The target is the flagellar protein FliS from Alphaproteobacteria, and the sequence used here may represent one domain of it. The site is a helical surface with a largely hydrophobic middle and charged and polar residues around its rim.

Target sequence: MFSDLLKIVVDGGYAVRAYEDCARRARSRIPSEPQNAAALLLISYAAQRFVDAYDDQPLPVDEANDELTRFSSMLGTLDESLASGDPEKELSGLNSVAARIFEAVNA

Starting binder, a 70-residue minibinder: MEFVRRLRALAERFEDDPRAAAALRRLADRVEREGTDSPDFEQEVIRAMTNMSLEVIREFAQEVLRELDQ

Predicted structure:
């Protein structure tokens, strides 16, 4: 469901532009996938936070790997939750990812 | 302005989800004061969403996208 969005970042390596492309792609899918709109918006925000943090900044390899791991984990959570077909699992997955985004801001 | 009005309309539409309605109104009030280009806007959108049922979230996300595409 969202593996193609993760693939954009993976194929683009550690590049800020890859996350920017991912965010744009996620937003572009919302009109045709309204049932996935909340997840796509969260993916867009998670990717955009990376762009905002590292635009025109040095990106050490270890930090890039850590960020990709976090991003991949969030997309995996959303993919599993929405693929379940269970509204309670979907809501739980959305809230879990939202909380992880907040934790990064508060850390 | 138009986004603020849409958020308040959603709050009225979904009064039977009072946590969501309150979250939508709080976000609308904040946007009315600070606009959508404040440094905290994205964080406040995400925070508001955690107070909503799935039905409200789906409508809310579409309104946020509409505003971001302008």
């Amino acid at each position: 469901m969202f593996s193609d969005l993760l693939k954009i970042v993976v194929d683009g390596g550690y590049a800020v532009r890859a996350y920017e492309d991912c965010a744009r792609r996620a937003r572009s899918r919302i009109p045709s996938e309204p049932q996935n709109a909340a997840a796509l918006l969260l993916i867009s925000y998670a990717a955009q936070r990376f762009v905002d943090a590292y635009d025109d900044q040095p990106l050490p390899v270890d930090e890039a790997n850590d960020e990709l791991t976090r991003f991949s984990s969030m997309l995996g959570t959303l993919d599993e939750s929405l693929a379940s077909g269970d509204p309670e699992k979907e809501l739980s997955g959305l809230n879990s990812v939202a909380a992880r985004i907040f934790e990064a801001v508060n850390a | 302005m138009e986004f603020v009005r849409r958020l308040r309309a959603l709050a009225e539409r979904f009064e039977d989800d009072p946590r969501a309605a309150a979250a939508l109104r709080r976000l609308a009030d904040r946007v009315e004061r600070e606009g959508t280009d404040s440094p905290d806007f994205e964080q406040e959108v995400i925070r508001a969403m955690t107070n909503m049922s799935l039905e409200v979230i789906r409508e809310f996300a579409q309104e946020v996208l509409r505003e971001l595409d302008q």

All structures here are computed, and the effect of each change is inferred from how the modelled interface is rated, with nothing measured.

The starting binder uses its third and fourth helices. On helix 3, I46 lies against the target's L42, Y45, A98, I101 and F102, and M49 also meets L42. On helix 4, A61 and V64 rest on the target's A37 and L41, L54 and R58 reach its E90, and L65 covers its R27, I30 and P31. Each variant is made from the best design so far, the reference, and is compared with it.

E42->D + Q43->E is predicted to improve binding. Both changes are on helix 3. The shorter D42 keeps its contact with the target's Y45, gives up a salt bridge to R49 and, in this model, escapes the nearby negative charge of D52. E43 rests on the target's F102 as the glutamine did. Less repulsion is a possible reason, but the two changes cannot be separated. This variant becomes the reference.

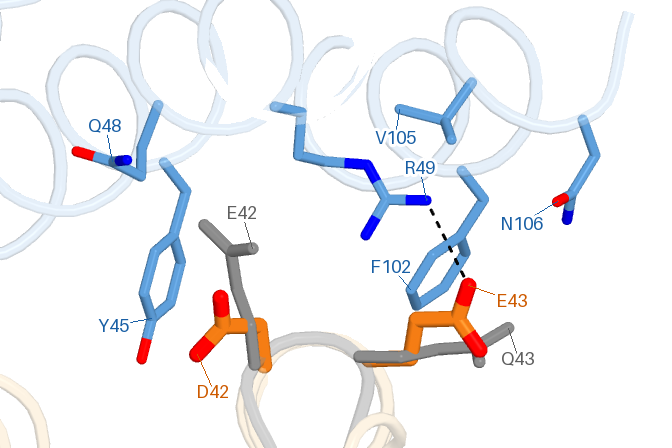
E42->D + Q43->E near the target's Y45, R49 and F102, with old side chains gray, new ones orange and target residues blue. Each close-up shows one of several predicted models, with close polar atoms joined by dashes; a bond that most other predictions lack is treated as absent in the text.

With I46->V + R47->K + A61->K, predicted binding is much weaker. In the reference, I46 contacts the target's Y45, A98 and I101, R47 lies on F102, and A61 fits against A37 and A38. The variant cannot be placed reliably, so its contacts are unknown. Trimming a central hydrophobe could be costly, as could forcing a lysine into an alanine's space.

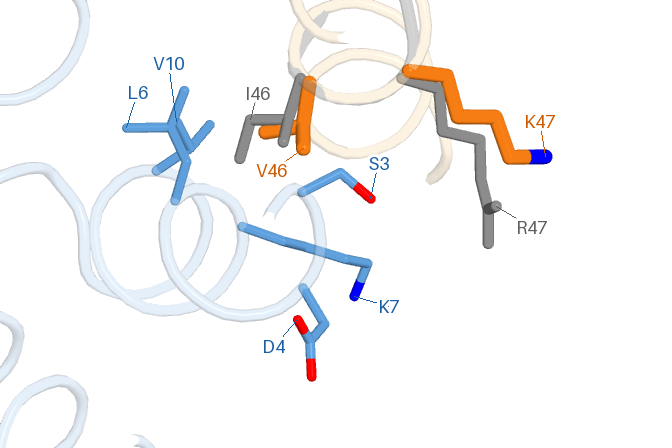
I46->V + R47->K, with the old binder superposed on the new, near the target's D4, L6, K7 and V10.

M49->D + R58->Y + V64->M is computed to be strongly unfavorable, and again no dependable arrangement emerges. Aspartate brings a charge to where methionine met the target's L42, tyrosine cannot reproduce the salt bridge to E90, and a longer side chain replaces the valine on L41. Any of these might contribute.

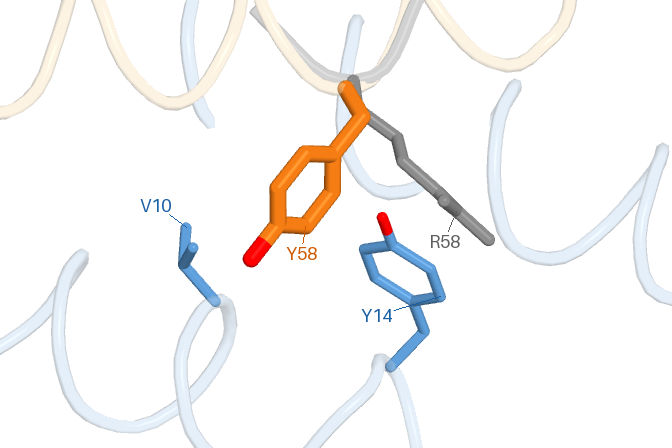
R58->Y, with the two binders overlaid, beside the target's V10 and Y14.

R19->E + L65->A leaves predicted binding essentially unchanged. Position 19, on helix 2, has no consistent target contact either way. A65 keeps the target's I30 but loses R27 and L41, and the binder's R47 leaves F102. The leucine's bulk therefore seems dispensable, although the reference stays as it is.

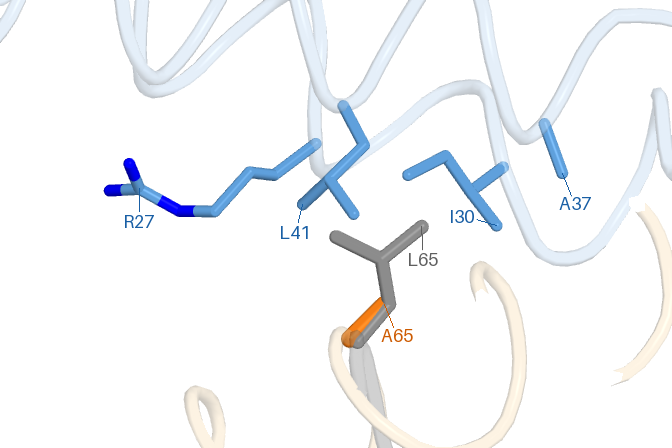
L65->A among the target's R27, I30, A37 and L41.

F41->V + E43->Y is predicted to impair binding. F41 only grazes the target's Y45, and valine loses even that, while Y43 stays on F102. Elsewhere, the binder's M49 and L65 gain A38 and P31, but its A61 and L68 lose A38 and Y45. Thinner coverage of the target's tyrosine may matter, though these mixed shifts give no clear cause.

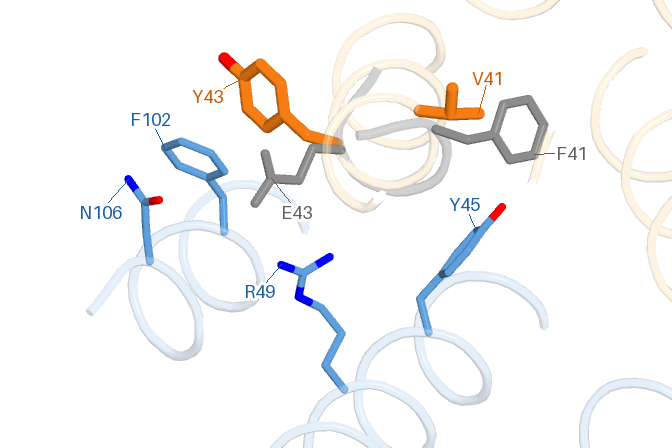
F41->V + E43->Y with the target's Y45, R49, F102 and N106.

Predicted binding is also reduced by E43->I + R47->I + L65->I. The three isoleucines retain their predecessors' partners, and I43 adds the target's V105, while the binder's L68 comes off Y45. The contacts explain little here. One possibility is that three beta-branched residues suit these helices poorly.

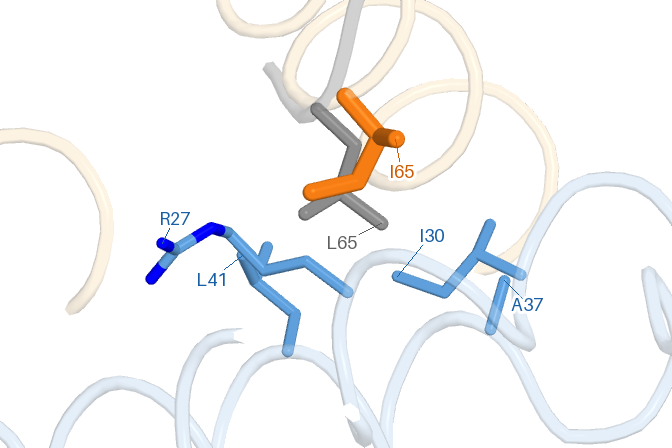
L65->I beside the target's R27, I30, A37 and L41.

T50->I + Q62->V is computed to be about neutral. On helix 3, I50 turns a glancing contact with the target's N95 into a fuller one, and the binder's I46 gains L42. On helix 4, V62 loses the glutamine's light touch on the target's P34 and A37. The added packing brings no evident benefit, and neither change is kept.

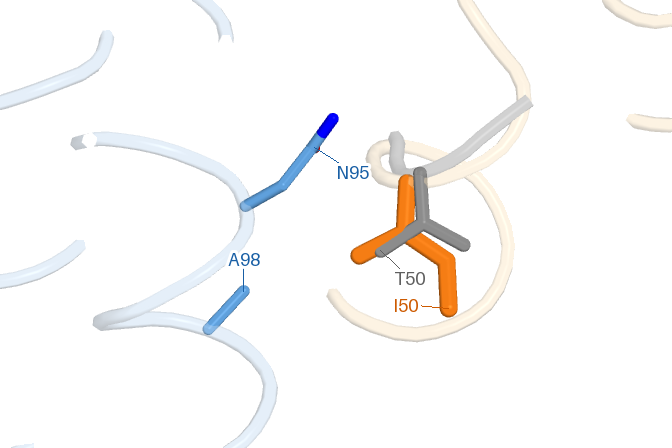
T50->I next to the target's N95 and A98.

D42->K + M49->D greatly reduces predicted binding. The original residues lie on the target's Y45 and L42, whereas the variant has no trustworthy placement. Aspartate at 49 is again a suspect, since burying a carboxylate against leucine costs hydration with no compensating partner, but the charge reversal at 42 may hurt as well.

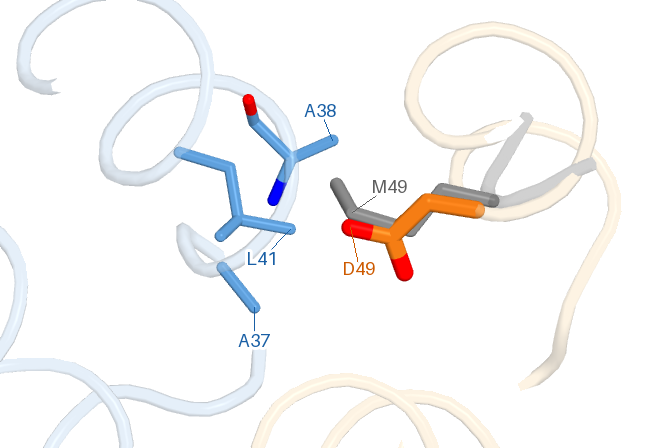
M49->D, with the old binder laid over the new, near the target's A37, A38 and L41.

For F41->Y + L54->S + L68->K, predicted binding is far weaker, and the binder's position becomes uncertain. Serine offers little of the surface that L54 presents to the target's P87 and E90. The other two changes add polarity around the target's Y45, which F41 brushes and L68 rests on. Lost hydrophobic contact in either region is a plausible cause.

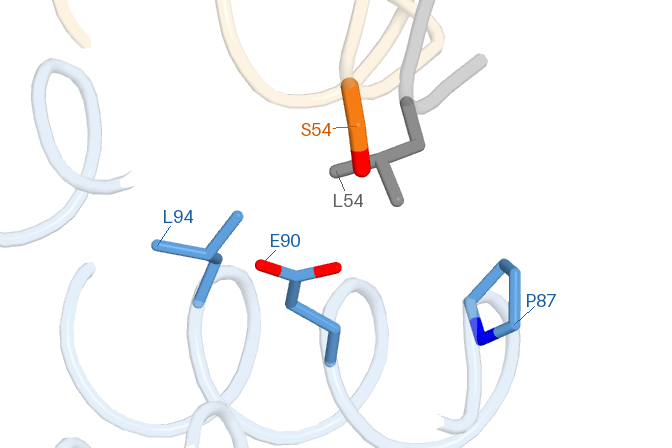
L54->S with the target's P87, E90 and L94.

M1->D + S38->G + I57->A is computed to be favorable. Positions 1 and 38 are in loops and make no lasting contact with the target. On helix 4, I57 skims the target's A38, L91 and L94, and alanine skims only A38. The larger differences lie elsewhere: the binder's M49 gains A38, and its R58 now leans on Q35 and hydrogen-bonds to that residue's backbone, while A61 and L68 lose the target's A38 and Y45. A smaller residue at 57 may let the helices settle differently, although the loop changes could contribute. All three are carried into the new reference.

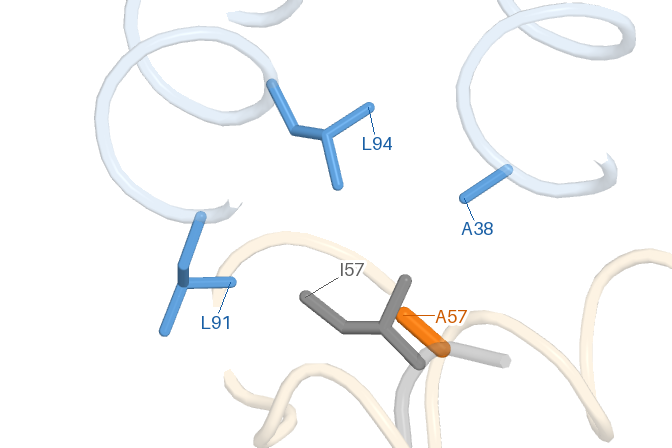
I57->A facing the target's A38, L91 and L94.

R47->P + A61->V + Q62->F is predicted to impair binding severely. No reliable complex is obtained, so only the old contacts offer clues. R47 lies on the target's F102, and proline there would probably disrupt helix 3. A61 sits against the target's A37 and L41, where valine may not fit, and phenylalanine adds bulk where Q62 just reaches I30, P34 and A37.

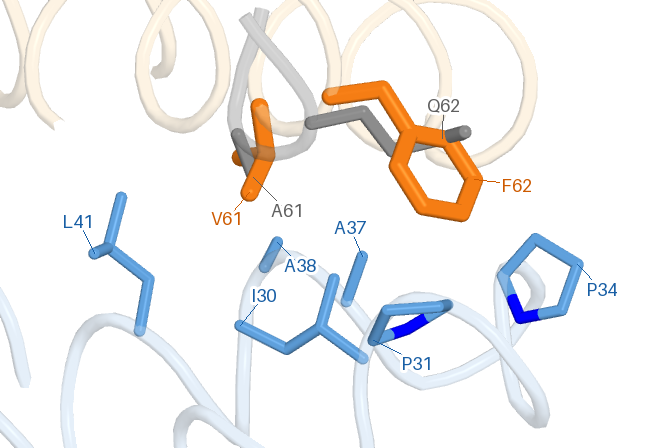
A61->V + Q62->F near the target's I30, P34, A37 and L41.

With L54->Y + L65->M + L68->V, predicted binding is sharply reduced. Y54 leaves the target's P87, keeps E90, reaches L82 and L94, and hydrogen-bonds to the Q35 backbone. Meanwhile the binder's R58 loses both its own bond to that backbone and its salt bridge to E90. M65 gives up the target's P31, and V68 loses the leucine's faint contacts. The tyrosine appears to displace a polar anchor worth more than its new packing.

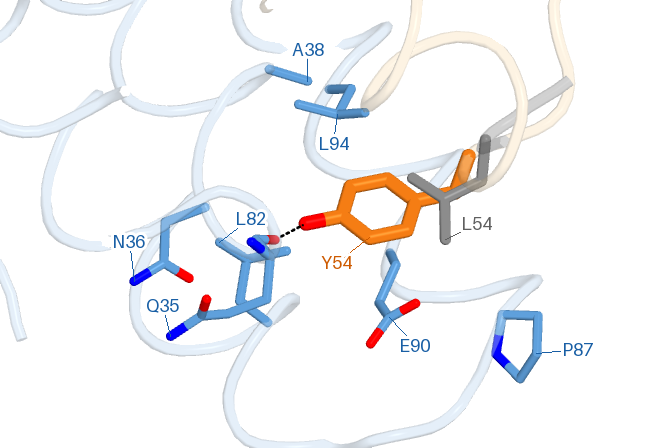
L54->Y among the target's Q35, L82, P87, E90 and L94.

D42->K + M52->F + Q62->Y is computed to be highly unfavorable. In the current reference, D42 is close to the like charge of the target's D52. Lysine removes that pairing, stays on Y45 and adds Q48. The binder's loop residue 52 grazes the target's L91 before and after, and Y62 settles on I30. These contacts look harmless and do not explain the result.

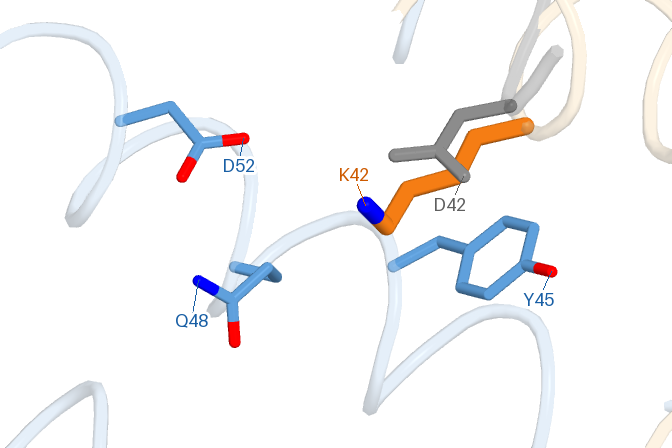
D42->K beside the target's Y45, Q48 and D52.

Predicted binding is much weaker for T50->I + R58->F + L65->F. I50 again meets the target's N95, and F65 keeps the leucine's partners, R27, I30 and P31. F58 lies against the target's P34 and Q35, but can form neither the backbone hydrogen bond nor the E90 salt bridge. That loss is the likeliest cause, particularly as I50 appeared earlier in a neutral variant.

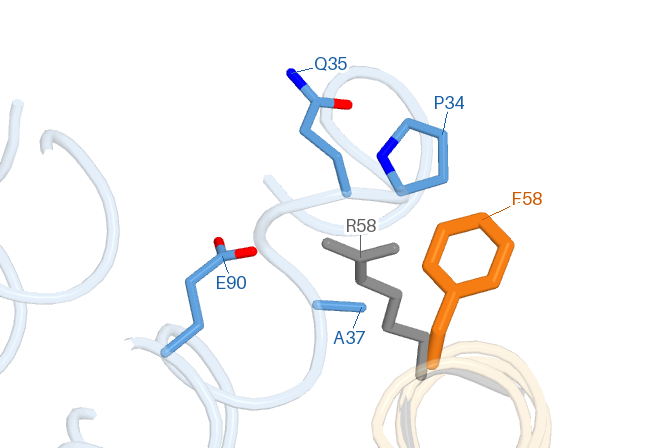
R58->F with the target's P34, Q35, A37 and E90.

D42->L + V45->Y is predicted to impair binding greatly. L42 of the binder still contacts the target's Y45, but the new tyrosine loses the hold that valine had on that ring. Farther along helix 3, I46 loses the target's I101 and M49 loses its L42. This suggests that the bulkier residues unseat the helix from the hydrophobic patch.

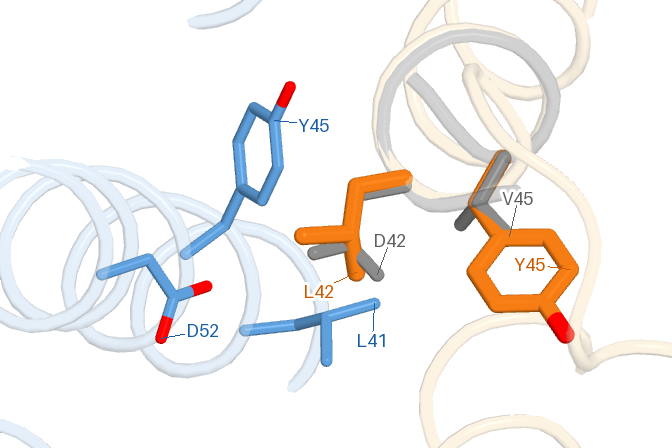
D42->L + V45->Y near the target's L41, Y45 and D52.

M49->R + M52->Q + V64->I causes a large drop in predicted binding, with no credible docking arrangement. In the reference, M49 covers the target's A38 and L42, M52 brushes L91, and V64 rests on L41. All these partners are nonpolar, so arginine and glutamine seem poor matches, and the larger residue at 64 may add crowding.

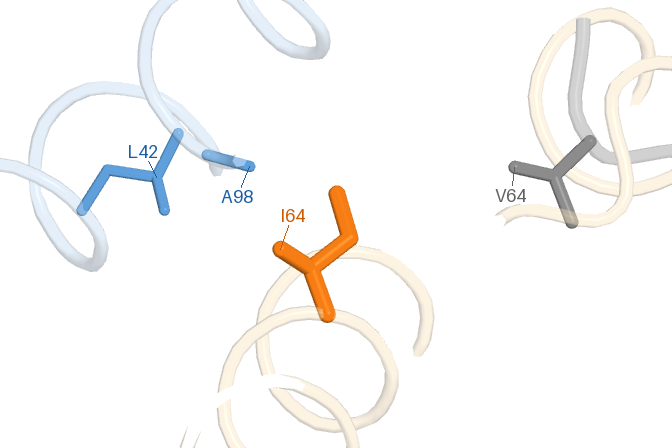
V64->I, with the binders superposed, beside the target's L42 and A98.

E43->S + T50->Y + L54->K is likewise computed to be very unfavorable, and its contacts cannot be trusted. Serine shortens a side chain that lay on the target's F102 and V105, tyrosine adds a large ring beside N95 and A98, and lysine replaces the leucine on P87 and E90. Any attraction between that lysine and E90 is apparently too little to rescue the combination.

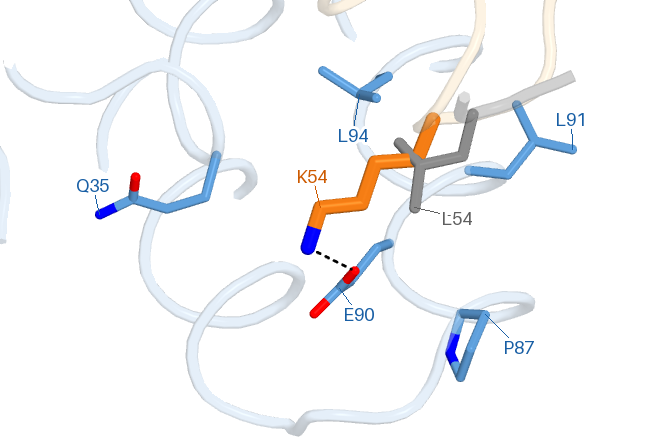
L54->K among the target's Q35, P87, E90 and L94.

With D42->S + M49->E, predicted binding is reduced. S42 remains on the target's Y45 without the charge conflict with D52, while E49 keeps L42 and loses A38. The drop is smaller than in the variants with aspartate or arginine at 49, though the accompanying changes differ. Glutamate's methylenes may supply some of the methionine's packing, while its charge remains a liability.

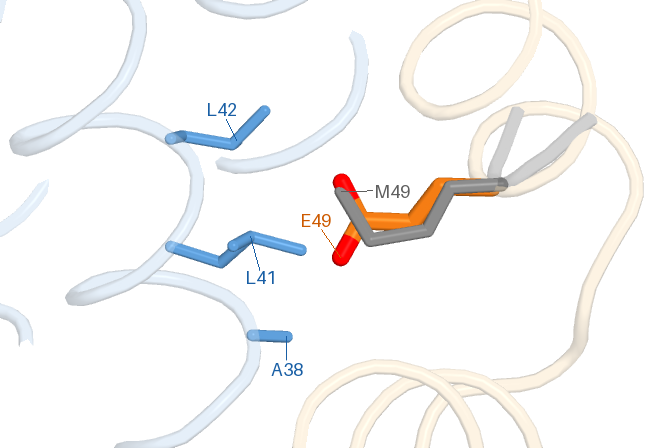
M49->E against the target's A38, L41 and L42.

A9->R + R58->K + L65->A is predicted to improve binding. Position 9, on helix 1, makes no consistent target contact. K58 preserves the arginine's interactions: packing on the target's Q35, the hydrogen bond to its backbone and the salt bridge to E90. A65 retains only the target's I30, but the binder's A61, Q62 and L68 gain A38, P34 and R27, respectively. Helix 4 may be seating more closely. Because A65 also appeared in a neutral variant, it cannot simply take the credit. All three changes are kept.

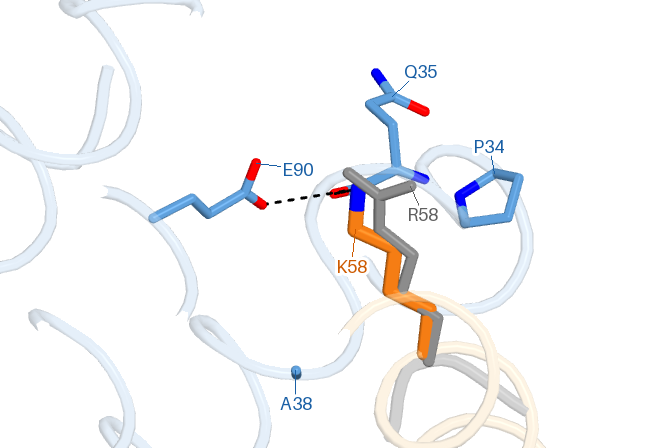
R58->K beside the target's P34, Q35, A38 and E90.

This variant is the best overall, with a confidently modelled interface and much stronger predicted binding than the start. It carries M1->D + A9->R + S38->G + E42->D + Q43->E + I57->A + R58->K + L65->A.

Final binder sequence: DEFVRRLRRLAERFEDDPRAAAALRRLADRVEREGTDGPDFDEEVIRAMTNMSLEVAKEFAQEVARELDQ

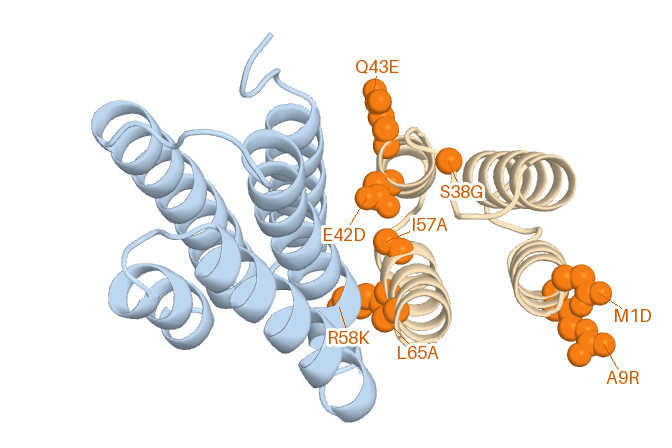
The whole final complex, with the target pale blue, the binder pale orange and side chains that differ from the start as orange spheres.

The predictions favor a binder that lays two helices across this site with closely fitting hydrophobic side chains, though every variant combines changes, so preferences at single positions remain inferences. On helix 3, I46 is central, contacting the target's L42, Y45, A98, I101 and F102. It is flanked by a compact V45 on the target's Y45 and an uncharged M49 on A38 and L42. Acidic residues are accommodated at binder positions 42 and 43, even though D42 ends up near the target's D52.

On helix 4, the predictions favor leucine at 54 against the target's P87 and E90, alanine at 61 against A37, A38 and L41, and valine at 64 on L41. Position 58 is best served by a positive hydrogen-bond donor, lysine or arginine, that links the target's Q35 backbone and E90. Alanine suffices at binder positions 57 and 65, with Q62 and L68 covering the target's I30, P34 and R27. The predictions argue against charge at 49, aromatics at 45, 54 or 58, polar replacements for L54, larger residues at 61, lysine at 42 and proline within helix 3. Throughout, preserving the hydrophobic fit and the polar anchor at 58 appears to count for more than adding bulk.